# Fitting a helical minibinder to YgiN

A methionine sits among the helical residues that form the binding site on the target, the quinol monooxygenase YgiN from Bacteroidota. Its flexible, nonpolar side chain shares the site with a phenylalanine, an isoleucine and a mixture of polar and charged residues. The binder is an 82-residue minibinder that lays two helices against this surface. All the structures and binding outcomes here come from computation, and none has been measured.

Target sequence: MQSTNNISLTAEIKILPGFEKEVLASAEMVWIATRKEIGCEAFLFNMKKEEPHVIVFFEVFKSQADFDAHVGFDHTVTFINFLKGKVVGDGPSLTFLNQYKD

Starting binder sequence: MRFRRRRSRRLQEAVTEAFDEIVRLFVSVEDELEEQPEGREELEEILDRLFEVEDEEELEEVVEAFRRALERVLRRARRARR

The predicted pose of the binder on its target:
């Protein structure tokens, strides 16, 4: 039974020209680390079909507290710092979601 | 909520710089890693240590371990002749 207390979101990362390989490698490293978090239920690493330079992480955490913990983990902070100057904006663009059915 | 600026700021800057180097090294052996799942796993385990270092000495040890593991990946790739 899925809980309506889960935190569901997408994180979109639009890679600037010339930074594709290093951003993708760093994203893989954070993906590996995040999937080990006790509070992480899903962390799916996708690329947009029509914009293959855009990463979309689909993320589900067990609770608000688990999401807040994720934001503060060293692997997350290191990743966000790495993205500066390599992706559009300051980093990931987040869209929070409500689960319609579980 | 006040940000602490002690040793952790200096360490975080060093970790960020080391992470840049680690990413470049990882990309440099990307093709070799596709054929070496054990090598990829080894590098990933060392990367986990990077996120847990408590000082610059530990950071240097992790970076050195990563470089040595990378060298093993390259040696295995050279042995796998075509």
């Amino acid at each position: 039974m899925q809980s309506t207390n889960n935190i569901s979101l997408t994180a979109e990362i639009k890679i600037l020209p010339g930074f594709e390989k290093e951003v993708l490698a760093s994203a893989e490293m954070v993906w590996i680390a995040t999937r080990k978090e006790i509070g992480c239920e899903a962390f799916l690493f996708n690329m947009k079909k029509e914009e293959p330079h855009v990463i979309v992480f689909f993320e589900v955490f067990k609770s608000q507290a688990d999401f807040d913990a994720h934001v503060g983990f060293d692997h997350t902070v290191t990743f966000i710092n790495f993205l500066k100057g390599k992706v559009v904006g300051d980093g990931p663009s987040l869209t929070f979601l409500n689960q319609y059915k579980d | 909520m006040r940000f602490r600026r002690r040793r952790s700021r200096r360490l975080q800057e060093a970790v960020t710089e080391a992470f840049d180097e680690i990413v470049r090294l990882f990309v440099s052996v990307e093709d070799e890693l596709e054929e070496q799942p054990e090598g990829r796993e080894e590098l990933e385990e060392i990367l986990d240590r990077l996120f847990e270092v408590e000082d610059e000495e530990e950071l240097e040890e992790v970076v050195e371990a990563f470089r040595r593991a990378l060298e093993r990946v390259l040696r295995r790739a050279r042995r796998a002749r075509r």

That methionine is target M29, and both binder helices reach it in the starting model. Every substitution is made in the binder, and each variant is compared with the parent sequence, meaning the best design up to that point.

## 1. F19L

Binder F19, on helix 1, lies against target S26, M29, T78 and F82. Compared with the parent sequence, F19L is predicted to reduce affinity sharply. The variant has no reliable bound pose, so its contacts cannot be read. Leucine is still hydrophobic, but it probably cannot span this patch as the broad ring does. F19 stays.

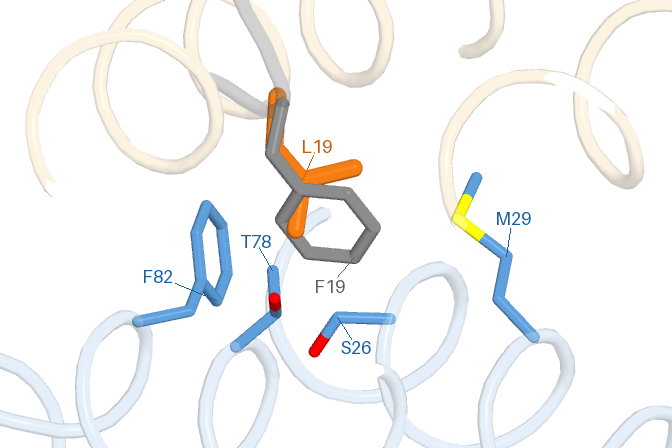
F19L beside target S26, M29, T78 and F82, with the old side chain in gray, the new one in orange and target residues in blue. Only one of the repeated predictions is pictured each time, with dashes for its possible hydrogen bonds; the discussion ignores those that don't recur across predictions.

## 2. Q12Y

Earlier on helix 1, Q12 rests against target V77. Q12Y renders the binder less potent in the prediction. The tyrosine still touches V77, but the salt bridge from binder D20 to target K86 disappears. The bulkier side chain may shift the helix without gaining anything locally, and the glutamine is kept.

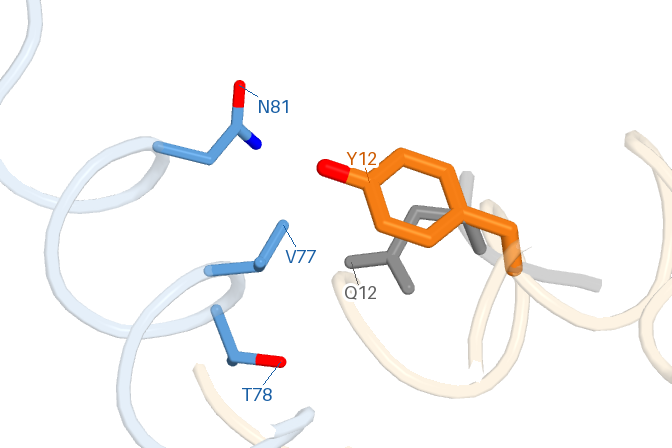
Q12Y with target V77, T78 and N81.

## 3. F26L

F26, also on helix 1, contacts target M29. The F26L substitution reduces modelled affinity and is dropped. Leucine finds no stable contact with the target. Binder V27 gains a contact with target E22 and binder E30 pairs with target K21, while on helix 2, R40 loses target E28 and E44 loses target I32. This suggests that the ring helps set how the two helices sit together on the site.

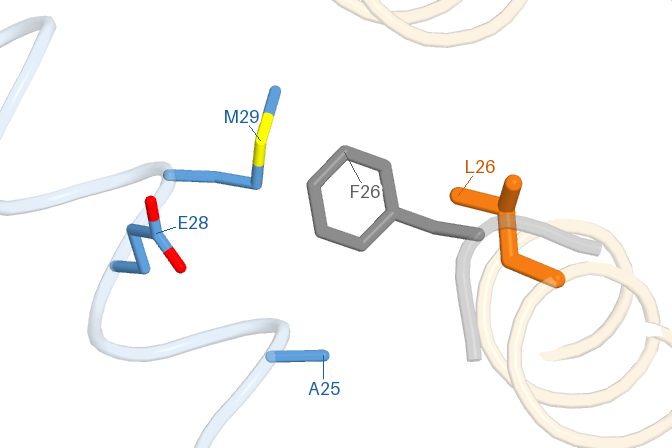
F26L with target A25, E28 and M29.

## 4. V23N

V23N puts an amide on helix 1 where valine nestles among target E22, M29 and F82. The computed outcome for engagement of the target is a large loss, and no convincing complex emerges. Asparagine would probably have to shed water beside the methionine and phenylalanine without finding good hydrogen bonds in return. The valine remains.

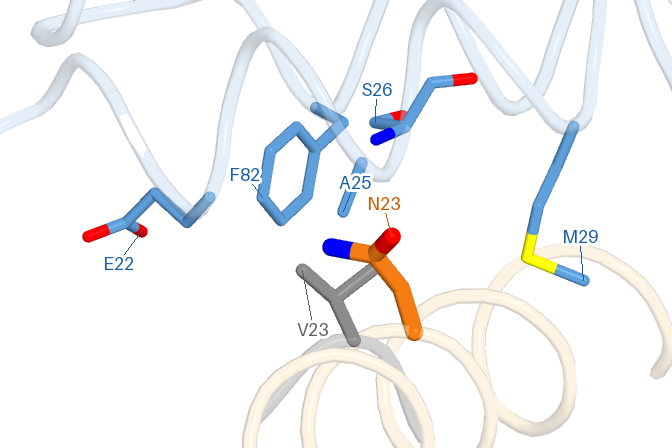
V23N with target E22, A25, S26, M29 and F82.

## 5. L47T

L47 meets target M29 from helix 2. In the prediction, L47T appears to boost binding greatly, and this variant becomes the parent sequence. Threonine keeps the M29 contact, and binder V27 now reaches target E22. Such a modest change in contacts does not explain the size of the gain. One possibility is that a shorter side chain lets the helices settle more comfortably around the methionine.

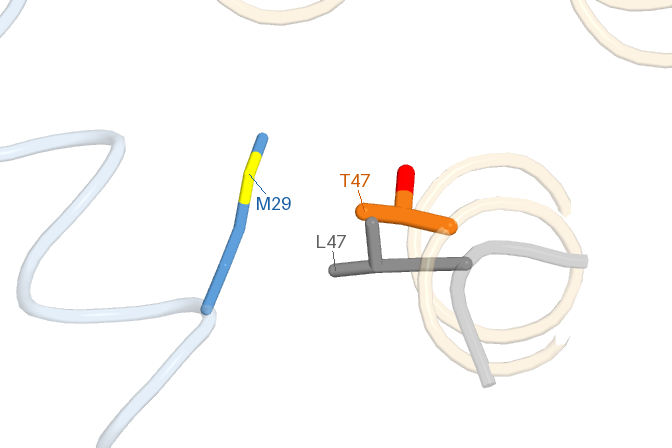
L47T with target M29.

## 6. E30D

In the current parent sequence, E30 on helix 1 lies along target K21 and forms a salt bridge with it. E30D is predicted to reduce affinity relative to that parent. Aspartate carries the same charge but holds no lasting contact with the target, probably because it is a methylene too short. E30 is retained.

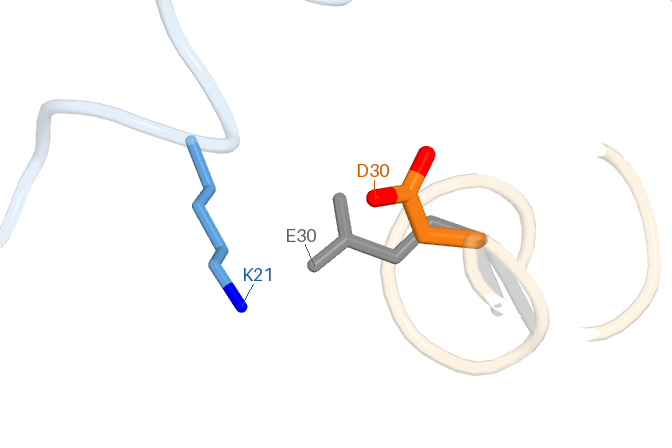
E30D with target K21.

## 7. F51L

The ring of F51, on helix 2, sits against target A33, H75 and T78. F51L renders the modelled binder much less potent and is discarded. Leucine keeps H75 and T78 but loses A33, and a new hydrogen bond from binder R7 to target T78 does not make up the difference. The full ring seems necessary to fill the space between these target residues.

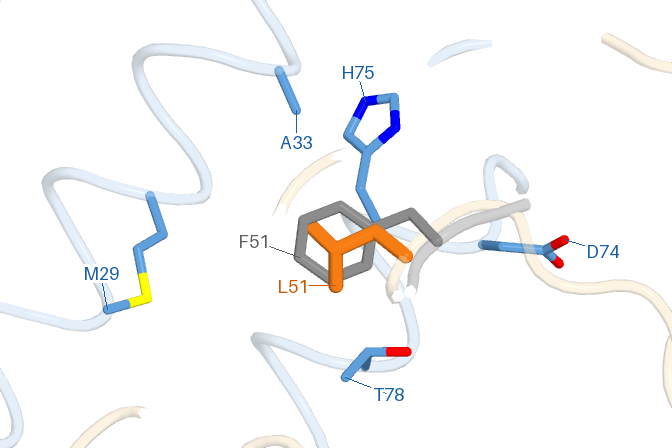
F51L with target M29, A33, D74, H75 and T78.

## 8. T47Y

T47Y replaces the helix 2 threonine that touches target M29 with an aromatic residue. The substitution greatly reduces predicted affinity, and the binder cannot be placed on the target with confidence. Since threonine also outperforms leucine here, limited room is the likeliest reading. T47 stays in the parent sequence.

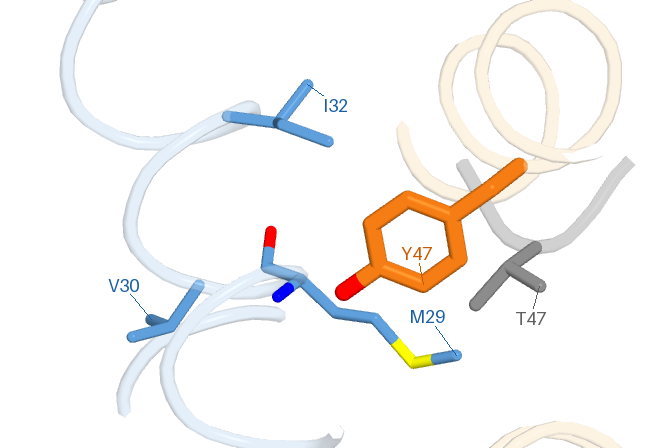
T47Y with target M29, V30 and I32.

## 9. E44D

E44, on helix 2, leans on target I32 and lies close to the like charge of target E28. For E44D, the expected outcome is a loss of binding. Aspartate still touches I32, but binder V27 loses target E22. Shortening the side chain keeps the negative charge while removing nonpolar surface, which may make for a poorer fit. The variant is set aside.

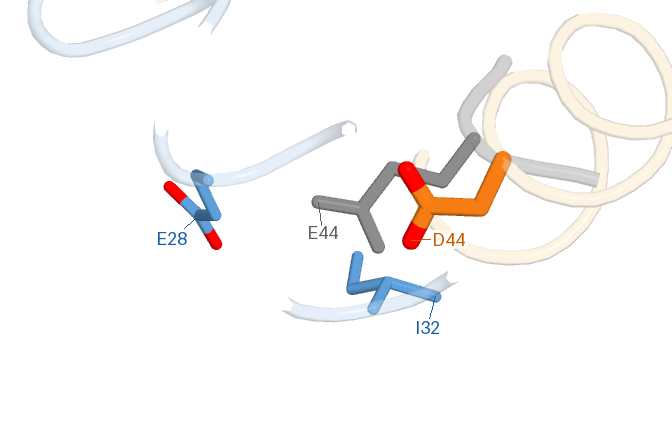
E44D with target E28 and I32.

## 10. F19L

F19L comes up again, now in the parent sequence carrying T47, where the helix 1 ring still contacts target S26, M29, T78 and F82. It appears to compromise predicted binding severely, again leaving no dependable pose. The gain on helix 2 evidently does not relieve the need for this ring, and F19 is kept.

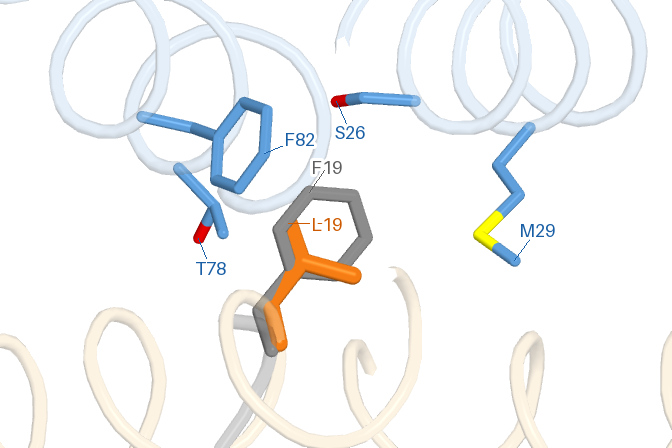
F19L with target S26, M29, T78 and F82.

## 11. F51Y

F51Y adds a hydroxyl to the helix 2 ring that touches target A33, H75 and T78. Against the parent sequence, it is predicted to reduce affinity. Tyrosine holds H75 and T78 but trades A33 for target D74, and binder Q12 loses both target V77 and its hydrogen bond to T78. Accommodating the hydroxyl probably displaces the ring, though at less cost than removing the ring altogether. Phenylalanine remains.

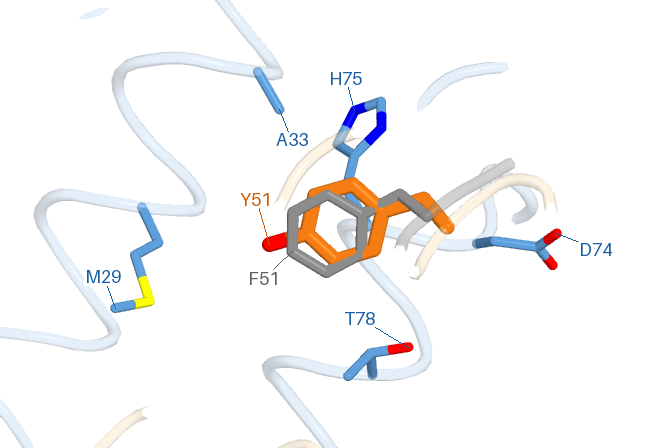
F51Y with target M29, A33, D74, H75 and T78.

## 12. D20N

D20, on helix 1, touches target F82 and forms a salt bridge with target K86, while sitting near the like charge of target E22. D20N renders the binder far less potent in the model and is not carried forward. Asparagine preserves the F82 contact but gives up the salt bridge. In this parent sequence, the attraction to K86 plausibly outweighs any repulsion from E22.

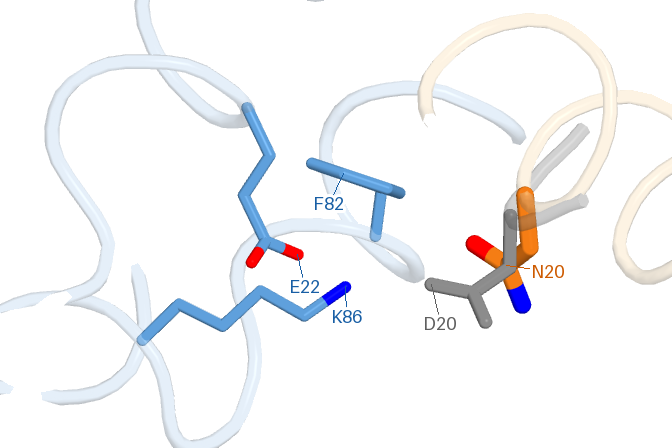
D20N with target E22, F82 and K86.

## 13. F19S

F19S puts a small polar residue in place of the helix 1 ring that covers target S26, M29, T78 and F82. The substitution strongly reduces computed affinity, with no trustworthy pose to inspect. Serine and leucine both fail here, which suggests that the patch needs a large nonpolar surface. The parent sequence is unchanged.

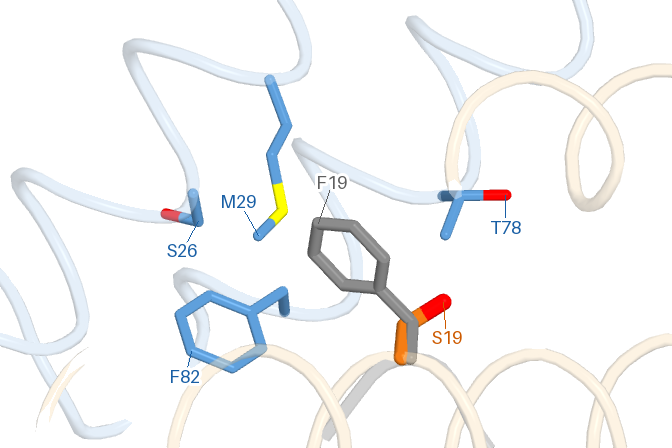
F19S, laid onto the earlier design's pose, with target S26, M29, T78 and F82.

## 14. E30Q

E30Q removes the charge from the helix 1 glutamate paired with target K21 while keeping its length. The predicted outcome for engagement is essentially no change. Glutamine only grazes target K21 and A25, and the salt bridge is gone. Taken with E30D, this suggests that length matters more than charge at this position. The parent sequence keeps E30.

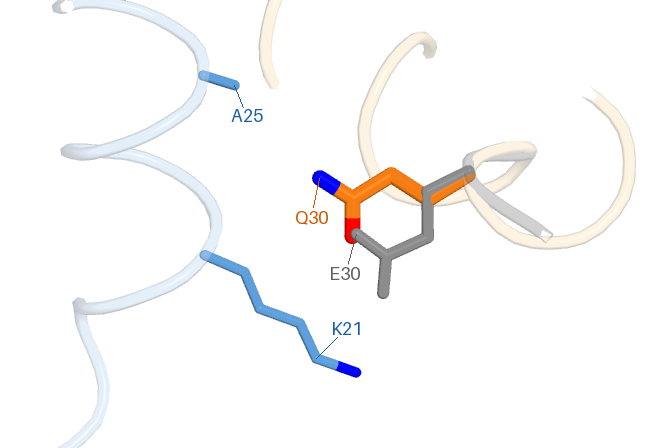
E30Q with target K21 and A25.

## 15. R40Y

R40, on helix 2, forms a salt bridge with target E28. In the model, R40Y appears to compromise binding badly, so arginine stays. Tyrosine makes a hydrogen bond to E28, binder D31 gains a salt bridge with target K21, and binder E44 is no longer close to E28. None of this compensates, probably because a neutral hydroxyl cannot replace a positive charge beside the target's glutamate.

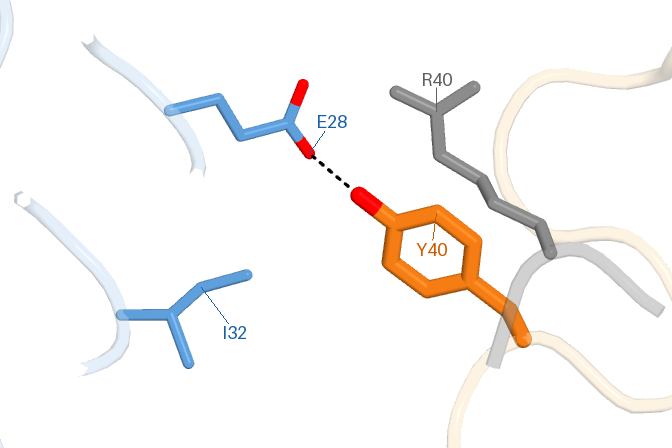
R40Y with target E28 and I32.

## 16. Q12D

In this parent sequence, Q12 on helix 1 touches target V77 and hydrogen bonds to target T78. Q12D is predicted to reduce affinity by comparison. Aspartate makes no persistent target contact, presumably because it lacks the reach and the amide of glutamine. Q12 is retained, having fared better than both a larger and a shorter replacement.

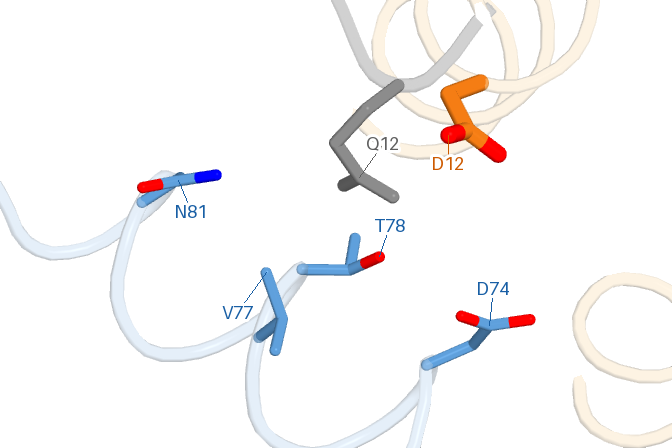
Q12D with target D74, V77, T78 and N81.

## 17. T16D

One turn along helix 1, T16 rests against target N81. T16D renders the binder more potent in the prediction and joins the parent sequence. Aspartate keeps the contact and adds a hydrogen bond to N81, whose amide is a natural partner for a carboxylate. That bond may account for the gain, although binder Q12 loses target V77 and binder D20 loses its salt bridge with target K86. The bridge therefore seems dispensable in this setting, and it may not be the whole explanation for D20N.

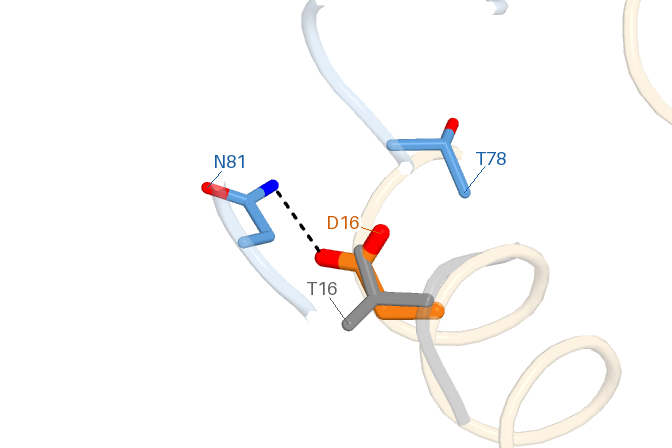
T16D with target T78 and N81.

## 18. E44L

E44L puts a nonpolar side chain on helix 2 where glutamate touches target I32 and lies near target E28. The substitution enhances predicted affinity and is carried forward. Leucine keeps I32 and also reaches target M29, and the like-charge pairing is gone. Added hydrophobic contact and reduced repulsion probably both help, consistent with the poorer result for the short, charged aspartate.

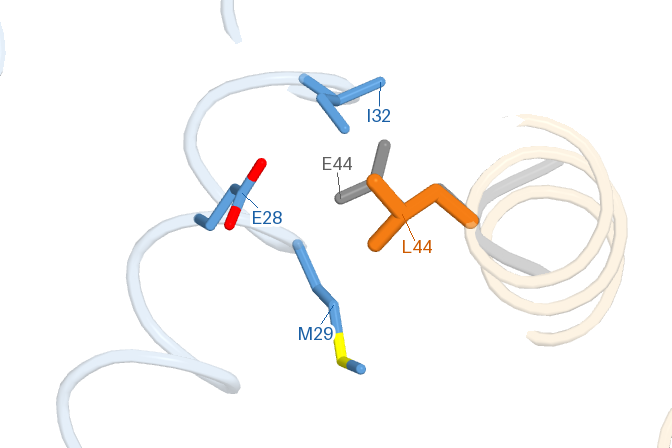
E44L with target E28, M29 and I32.

## The final design and what the target wants

The best design overall carries L47T, T16D and E44L. It is predicted to bind far better than the starting design, and its interface is modelled with confidence.

Final binder sequence: MRFRRRRSRRLQEAVDEAFDEIVRLFVSVEDELEEQPEGREELLEITDRLFEVEDEEELEEVVEAFRRALERVLRRARRARR

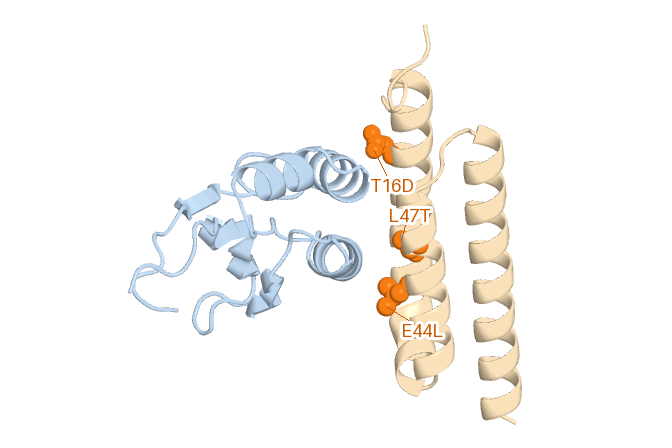
The whole final complex, with the target in pale blue, the binder in pale orange and the side chains from T16D, E44L and L47T as orange spheres.

The predictions favor a largely nonpolar collar around target M29, made by binder F19, V23 and F26 on helix 1 and L44 and T47 on helix 2, with binder F51 extending the interface to target A33, H75 and T78. Phenylalanine is preferred at binder positions 19, 26 and 51, and leucine is especially costly at 19 and 51. Position 23 favors nonpolar valine over asparagine, position 44 favors leucine over either acid, and position 47 does best with compact threonine.

Around that core, the predictions favor polar side chains matched to their partners in reach and chemistry. These are binder Q12 for target T78, binder D16 for target N81, and binder R40 for target E28. Aspartate is preferred to asparagine at binder position 20, while position 30 accepts glutamate or glutamine. The final model also has salt bridges from binder R7 to target D74 and from binder D48 to target K36, though no variant tests them. The changes to avoid in the binder are shrinking the aromatic residues, adding a hydroxyl at 51, putting a polar group at 23, adding bulk at 12 or 47, shortening 12 or 30, and giving up the charge at 20 or 40.